# Nanobody Edits at an Acidic, Tryptophan-Bearing Surface

## The chemical problem

The target is the N-terminal part of a MaoC-like dehydratase domain-containing protein from Candidatus Helarchaeota archaeon. The binder is a nanobody. Residues are numbered sequentially along each chain.

Target sequence: MDNIIILLKEIDEVLQAISPMKIRVKQKDLIKFYEITQDSEDHYVHDGKEAAISPGYFLTLLAPMATKVMVSILGHQSLPKIRGVIHSKSEINFFKSIAYGVYNLWSRVETLQKKKGKTGNYLVLTFRMSLLNEKEEEVANDIHQFFLRVKEDDN

Starting binder sequence: QVQLVESGGGLVQAGGSLTLSCVASGRTFRITGMGWFRQAPGKEREFVAAITRPFGTTNYADSVKGRFTISRDDAKNTVYLQMNSLKPEETAVYYCAAADRFGSYDSAESYAYWGQGTQVTVSS

Predicted complex (target, then binder):
């Protein structure tokens, strides 16, 4: 039975309904982040056009989309077996220099896997959040995983 | 895996119109954009038109601007190419292509998946 394939299609439909999010990369926000996290390295260029984006700062930019994905999946009536997010992981990739300015964040499904854990079965949803410049070029992404608690049908 | 199937090709007189369709199936959620290319006998494959998935941004080869229109129906996983005012030199096999990464959609190298092609013949 291919119920995982059906579920993947339903999750894809949920994610496709999420509009791209506008993300602004500002120098002052980056400086403030490094001050708060006590990252005092001079690797970021304060007087240049380009941001020295750490993975930590990048995750703060993505958090609204990750939250929107989570809320959309958990609240969707076509996905009643999904009960919550147990855990999440990120693989962050940078491809192009990031100038200060406005970007768009867009998400898509990558894979869905069923796994067996100590307390029962769970799902691993992998989705990609892509940061796109004004030319729709991918400057960075997060290959994000949600570990999802599911309701079992029987044993 | 993404599979692409073109349809709508055929014989048309110069100045006529055709609509090509391309249906995508399989893991279509991977697609970042789709495009049309064409290849006439003895010539290299050339870009015709592309449409991106996130925003529906269109791009056209200069030779077809104003005459061809690319569009999509996401519910059907289908991309269309409306070709108007066709010229005999546009006789070619037309290929649908799909990208699974972001890039320059006017370059064939940006596309991971290709259809088998549909013949368009424009008689003078």
């Amino acid at each position: 039975m291919d119920n995982i394939i059906i579920l993947l299609k339903e999750i894809d439909e949920v994610l496709q309904a999420i509009s791209p999010m506008k993300i602004r990369v500002k120098q002052k926000d980056l400086i403030k982040f490094y001050e708060i996290t006590q990252d005092s390295e001079d690797h970021y260029v304060h007087d240049g056009k380009e941001a020295a984006i750490s993975p930590g700062y990048f995750l703060t930019l993505l958090a609204p989309m990750a939250t929107k994905v989570m809320v959309s999946i958990l609240g969707h009536q076509s996905l009643p077996k999904i009960r919550g997010v147990i855990h999440s992981k990120s693989e962050i990739n940078f491809f192009k220099s990031i100038a200060y300015g406005v970007y768009n964040l867009w998400s898509r499904v990558e894979t869905l896997q069923k796994k067996k854990g100590k307390t029962g079965n769970y799902l691993v949803l992998t989705f990609r959040m892509s940061l796109l410049n004004e030319k729709e070029e991918e400057v960075a992404n997060d290959i994000h995983q949600f570990f999802l608690r599911v309701k079992e049908d029987d044993n | 895996q993404v599979q692409l199937v073109e349809s709508g090709g055929g014989l048309v007189q110069a100045g006529g119109s055709l609509t090509l369709s391309c249906v995508a199936s399989g893991r279509t959620f991977r697609i970042t954009g789709m495009g049309w290319f064409r290849q006439a006998p003895g010539k290299e494959r050339e870009f015709v038109a592309a449409i991106t998935r996130p925003f529906g941004t269109t791009n056209y080869a200069d030779s077809v601007k104003g005459r061809f229109t690319i569009s999509r129906d996401d519910a059907k996983n289908t991309v269309y190419l409306q070709m108007n005012s066709l010229k005999p030199e546009e006789t070619a096999v037309y290929y649908c292509a799909a990208a699974d990464r972001f890039g320059s959609y006017d370059s064939a190298e940006s596309y991971a998946y290709w259809g088998q092609g549909t013949q368009v013949t424009v008689s003078s």

The site asks a binder to do two things at once. Its strands present a nonpolar surface around W106 and L132, with P20 nearby. Around that surface lie acidic residues: D12, E110, and a loop running from E134 through E138. Basic residues, among them R108, R128 and K135, sit close by, so a charged side chain can meet a partner or a like charge within a short distance.

The starting binder meets the site with all three CDRs. In CDR1, F29 lies against L8, D12, V109 and E110, and the side chain of R27 hydrogen-bonds to the backbone of E110. In CDR2, R53 forms a salt bridge with D12, P54 covers W106 and L132, and T52 and T57 hydrogen-bond to E136. In CDR3, F102 rests on W106, S130, L132 and E138.

Structures and outcomes alike come from computation, not from measured binding. Each trial is compared with the parent, the best design so far.

## Trial 1: F102P + G103K

The edit changes two neighboring CDR3 residues of the binder. Within the binding region, F102P + G103K is predicted to favor binding to the target, and it becomes the parent. F102 covers W106, S130, L132 and E138; P102 keeps only L132 and E138 but adds a backbone-to-backbone hydrogen bond with E138. G103 has no steady contact, while K103 grazes E137. Elsewhere, T32 now meets W106 and R101 forms a salt bridge with E138, while R30 loses its backbone hydrogen bond to R108. The added positive charge plausibly suits this acidic loop, but the trial does not separate the two changes.

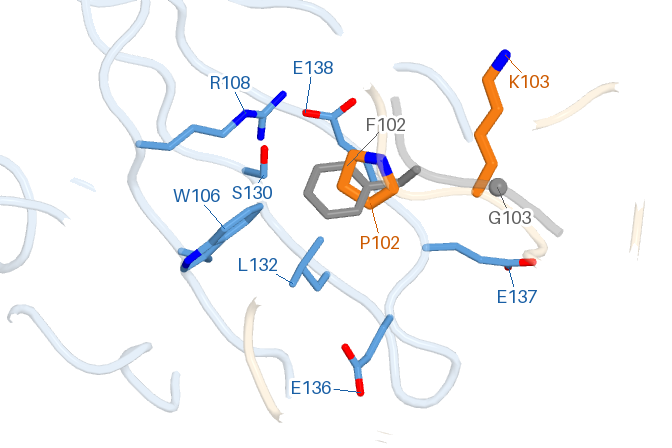
The F102P + G103K edit, with the old side chains in gray, the new ones in orange and target residues, including W106, L132, E137 and E138, in blue. Only one of the repeated predictions is pictured each time, with dashes for its possible hydrogen bonds; the text goes by what most predictions agree on, which may be fewer bonds.

## Trial 2: T32K + T57G

The edit pairs a CDR1 change with a CDR2 change. Once the T32K + T57G variant is adopted, the binder is predicted to bind the target far more loosely, and the parent stays. In the parent, T32 sits against W106 and R108, and T57 hydrogen-bonds to E136. The variant has no reliable modelled placement, so its new contacts cannot be read. A lysine near R108 brings like charges together, and glycine has no side chain to bond with E136; either could contribute.

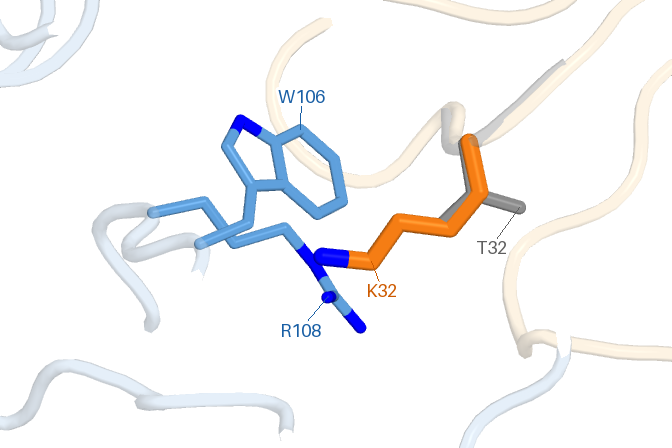
T32K laid onto the parent's pose, near target residues W106 and R108.

## Trial 3: F55L + S104E

The edit joins F55L in CDR2 to S104E in CDR3. The predicted effect of F55L + S104E on binding, judged against the parent, is a large reduction, so the parent is unchanged. F55 packs against P20, N104 and E136, and S104 hydrogen-bonds to E137. The model gives no dependable position for either replacement. Glutamate at 104 would put a negative charge beside E137, a likely source of repulsion, though this trial alone cannot apportion the loss.

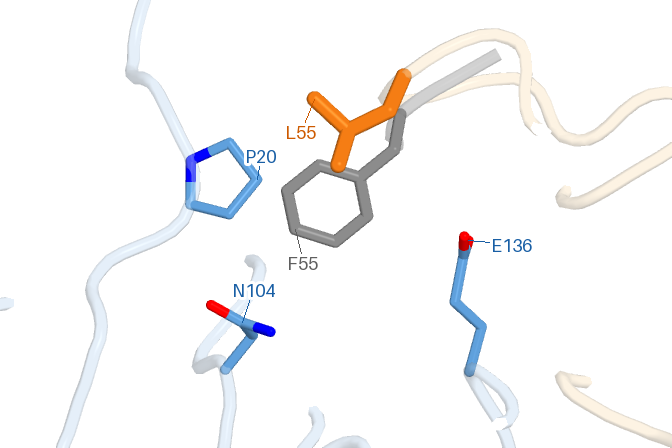
F55L laid onto the parent's pose, near target residues P20, N104 and E136.

## Trial 4: T32Q

The edit is a single CDR1 change. As a result of T32Q, predicted affinity decreases sharply, and the parent is kept. T32 lies against W106 and R108; with glutamine there, the model no longer settles on a trustworthy pose. Glutamine is uncharged, so charge cannot be the explanation here. Its greater size is a possible one, since threonine is a small residue in contact with a large tryptophan.

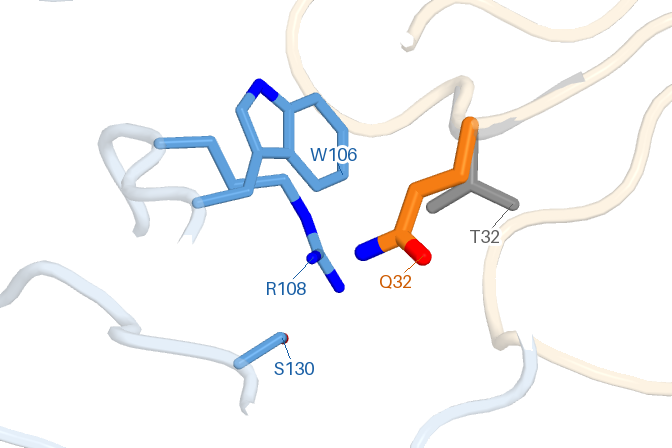
T32Q laid onto the parent's pose, near target residues W106, R108 and S130.

## Trial 5: T57Y

The edit is a single CDR2 change. Within the binding region, T57Y is predicted to favor binding to the target, and it is carried forward as the parent. T57 offers a side-chain hydrogen bond to E136. Y57 instead packs on K135 and E136 and bonds to E136 through its backbone, as F55 and G56 now also do. The cost falls in CDR3, where R101 loses its contact with F95 and its salt bridge with E138, and S104 loses its hydrogen bond to E137. The larger aromatic surface of tyrosine probably accounts for the added packing.

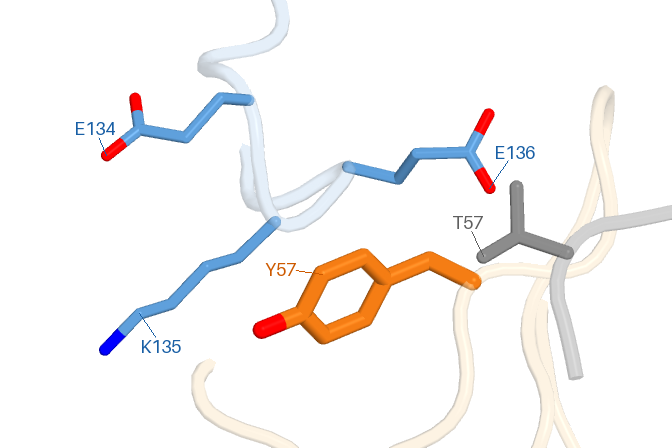
The T57Y edit, near target residues E134, K135 and E136.

## Trial 6: T32I + G56L

The edit combines a CDR1 change with a CDR2 change. Once the T32I + G56L variant is adopted, the binder is predicted to bind the target far more loosely, and the parent stands. T32 touches W106 and R108, while G56 gives a backbone hydrogen bond to E136. Neither new residue can be placed with confidence. Both replacements are larger and nonpolar, and leucine brings its bulk to a position that had no side chain, but the two effects remain tangled.

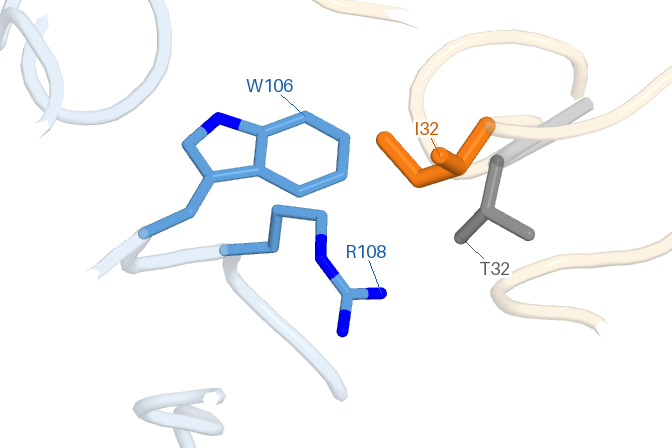
T32I laid onto the parent's pose, near target residues W106 and R108.

## Trial 7: P54Y + F55Y

The edit changes two adjacent CDR2 residues. The predicted effect of P54Y + F55Y on binding, judged against the parent, is neutral, so the parent is retained. P54 touches P20, W106, L132 and E136; Y54 gives up L132 but gains hydrogen bonds to W106 and, through its backbone, to E136. Y55 gives up P20 and gains a hydrogen bond to N104. R27 and R30 both pick up salt bridges with D12, while R53 leaves W106 and G56 loses its bond to E136. The new polar contacts appear to offset the lost nonpolar ones.

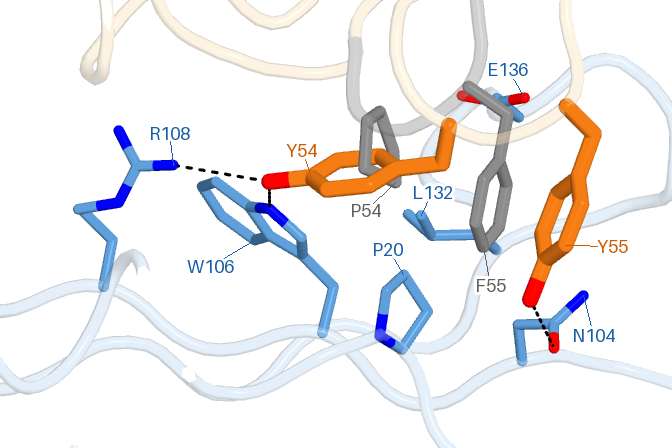
The P54Y + F55Y edit, near target residues P20, N104, W106, L132 and E136.

## Trial 8: P102F

The edit restores the starting residue at 102 in CDR3, with K103 and Y57 still in place. As a result of P102F, predicted affinity falls steeply, and the parent remains. P102 touches L132 and E138 and shares a backbone-to-backbone hydrogen bond with E138; the variant has no firm modelled pose. In this background, then, proline matters. Phenylalanine's bulk may no longer fit, although the starting design did accommodate it beside G103.

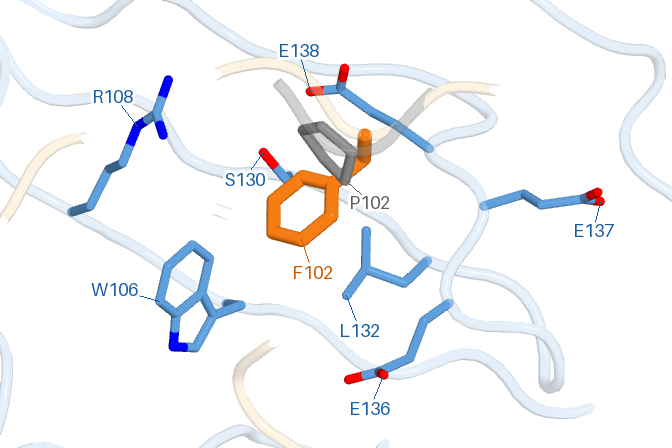
The P102F edit, near target residues W106, S130, L132 and E138.

## Trial 9: F29L + I31L

The edit makes two nonpolar swaps in CDR1. Within the binding region, F29L + I31L is predicted to favor binding to the target, and it becomes the parent. F29 touches only D12 in the previous parent. L29 reaches D12, E13 and Q16 and adds a backbone hydrogen bond to R108. I31 has no steady contact, and L31 only skims W106. R27 gains contact with L8, a salt bridge with D12 and a side-chain hydrogen bond to the backbone of V109, while T32 moves off R108. Leucine stays nonpolar but is smaller than phenylalanine, which may ease the fit at 29; the share owed to I31L is unknown.

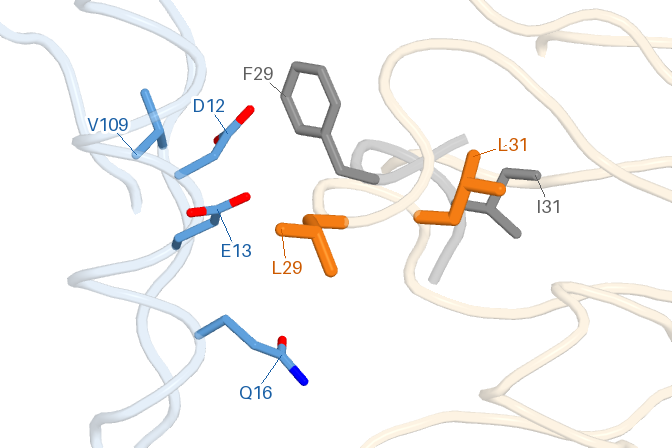
The F29L + I31L edit, near target residues D12, E13, Q16 and V109.

## Trial 10: G56R + Y105S

The edit links a CDR2 change to a CDR3 change. Once the G56R + Y105S variant is adopted, the binder is predicted to bind the target far more loosely, and the parent holds its place. G56 gives a backbone hydrogen bond to E136, and Y105 packs on E137. The variant's pose is too uncertain to read. Arginine's charge should suit E136, so charge does not explain the loss; serine's much smaller side chain, giving up tyrosine's packing surface, might.

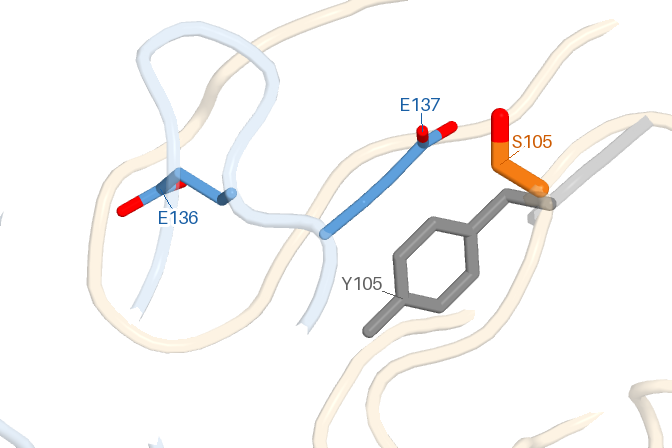
Y105S laid onto the parent's pose, near target residues E136 and E137.

## Trial 11: F55L

The edit tests this CDR2 change alone. The predicted effect of F55L on binding, judged against the parent, is neutral, so the parent keeps F55. L55 retains its packing on E136 and its backbone hydrogen bond there but loses P20 and N104. R30 gains a backbone hydrogen bond to R108, while L29 loses its own, P54 leaves E136 and D100 loses its backbone bond to R128. Leucine seems to preserve enough nonpolar character at 55. The result also shifts suspicion for trial 3 toward S104E, or toward the pairing, though the parent differed then.

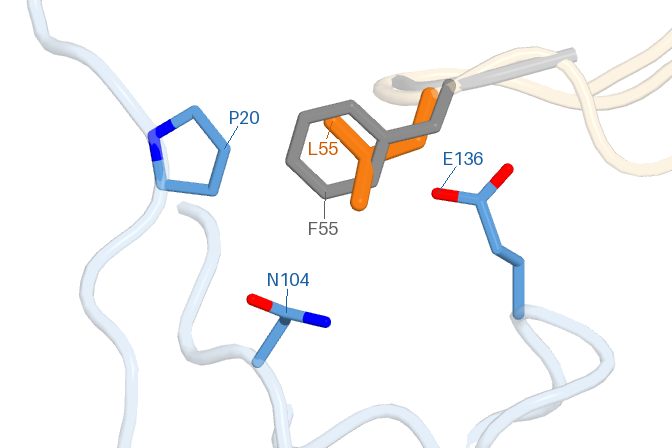
The F55L edit, near target residues P20, N104 and E136.

## Trial 12: R53Y + P54M

The edit changes two adjacent CDR2 residues. As a result of R53Y + P54M, predicted affinity decreases sharply, and the parent is unchanged. R53 packs on W106, whereas Y53 merely brushes E136. M54 keeps all of P54's contacts and adds N104 and a backbone hydrogen bond to E136. Meanwhile G56 and Y57 lose their backbone bonds to E136, and Y105 leaves E137. Losing the positive charge at 53 may hurt near so many acids, but the contacts explain the size of the drop only in part.

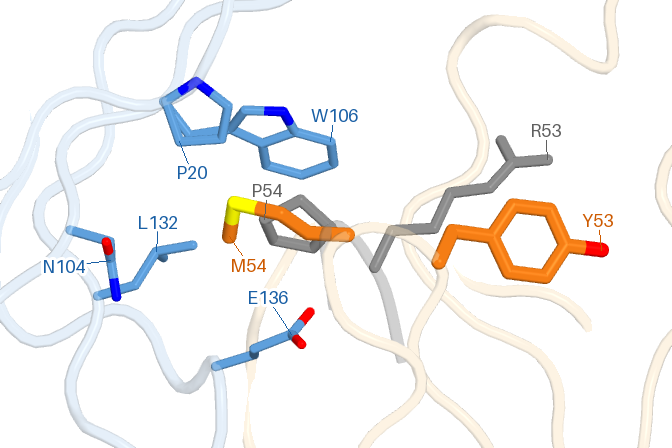
The R53Y + P54M edit, near target residues P20, N104, W106, L132 and E136.

## Trial 13: P102R

The edit is a single CDR3 change. Within the binding region, P102R is predicted to disfavor binding to the target strongly, and the parent stays. P102 contacts L132 and E138 and shares a backbone-to-backbone hydrogen bond with E138; R102 has no reliable modelled position. Arginine's charge is opposite to E138's, yet that attraction does not rescue the design. Like phenylalanine in trial 8, arginine is much larger than proline, so size is the likelier common problem.

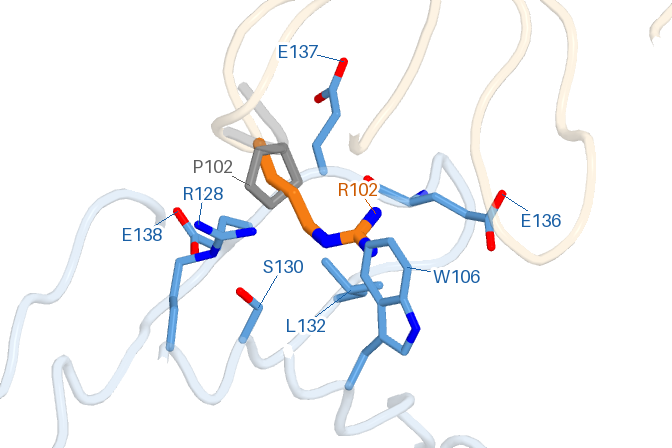
P102R laid onto the parent's pose, near target residues W106, R128, L132 and E138.

## Trial 14: R27F + R101E

The edit replaces two arginines, one in CDR1 and one in CDR3. Once the R27F + R101E variant is adopted, the binder is predicted to bind the target far more loosely, and the parent remains. R27 touches L8, forms a salt bridge with D12 and hydrogen-bonds to the backbone of V109 and E110; F27 keeps only L8. R101 forms a salt bridge with E110 but lies near the like charge of R128. E101 reverses this, pairing with R128 and sitting near E138. R53 gains a salt bridge with D12, yet the loss of positive charge beside the acids probably outweighs these gains. The two changes are not separated.

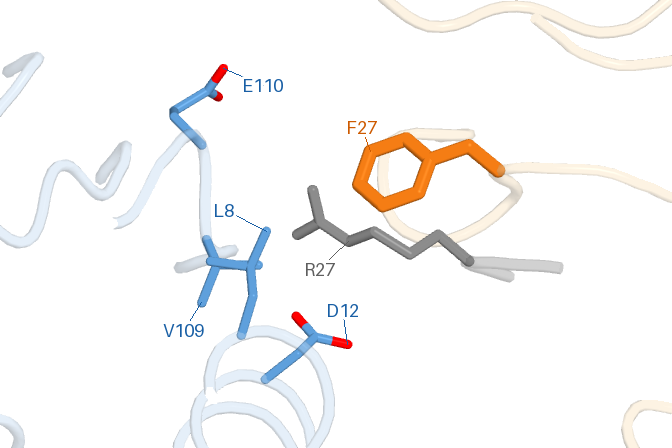
R27F, near target residues L8, D12, V109 and E110.

## Trial 15: Y57E + S104Q

The edit pairs a CDR2 change with a CDR3 change. The predicted effect of Y57E + S104Q on binding, judged against the parent, is a large reduction, and the parent is kept. Y57 packs on K135 and E136 and makes a backbone hydrogen bond to E136, while S104 lightly meets K96 and E137. No confident placement emerges for the variant. Glutamate at 57 removes the aromatic surface and sets a negative charge near E136, a plausible cause, though S104Q may share it.

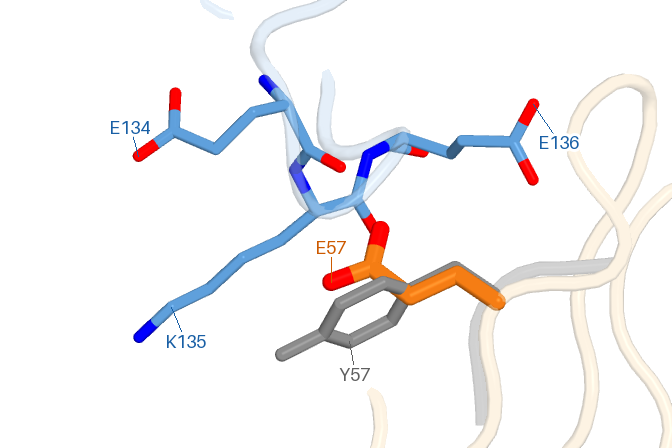
Y57E laid onto the parent's pose, near target residues E134, K135 and E136.

## The resulting design

The overall best is the parent from trial 9, which carries F29L, I31L, T57Y, F102P and G103K. It is predicted to bind far better than the starting design.

Final binder sequence: QVQLVESGGGLVQAGGSLTLSCVASGRTLRLTGMGWFRQAPGKEREFVAAITRPFGYTNYADSVKGRFTISRDDAKNTVYLQMNSLKPEETAVYYCAAADRPKSYDSAESYAYWGQGTQVTVSS

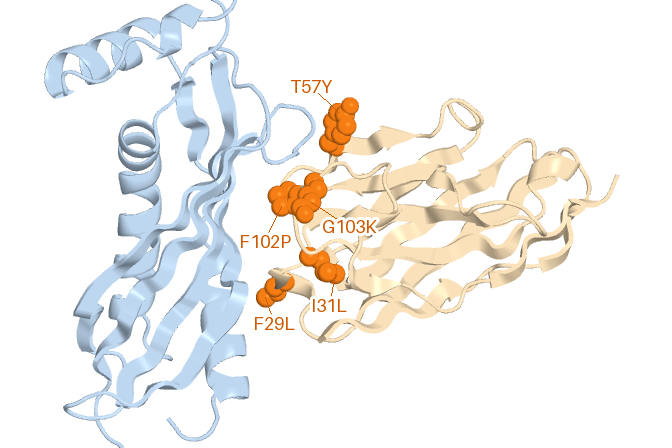
The whole final complex, with the target in pale blue, the binder in pale orange and the side chains that differ from the start as orange spheres.

## What this target wants from a binder

The predictions favor a binder that covers W106 and L132 with compact or nonpolar residues and answers the surrounding acids with positive charge and backbone hydrogen bonds.

In CDR1, they favor arginine at 27, facing D12 and the backbone of V109 and E110, and leucine at 29, beside D12, E13 and Q16. Threonine at 32 is best left alone: glutamine costs much by itself, and lysine and isoleucine appear only in pairs that also do badly.

In CDR2, position 57 wants tyrosine, which lies over K135 and E136. Position 55 is forgiving, since leucine alone is neutral and tyrosine is neutral together with P54Y. P54 also tolerates tyrosine in that pair. Keeping R53 and G56 is the cautious choice, although their replacements were tested only in combinations.

In CDR3, proline at 102 is strongly favored over phenylalanine or arginine once K103 is present; the value of K103 itself is untested. R101, with its salt bridge to E110, and Y105, packed on E137, also look worth keeping, with the same doubt about paired edits.

What to avoid is added negative charge facing the E136 to E138 stretch, and bulk at 32 or 102. A matching charge alone is no guarantee: arginine at 102 sits near an acid and is still predicted to weaken binding greatly.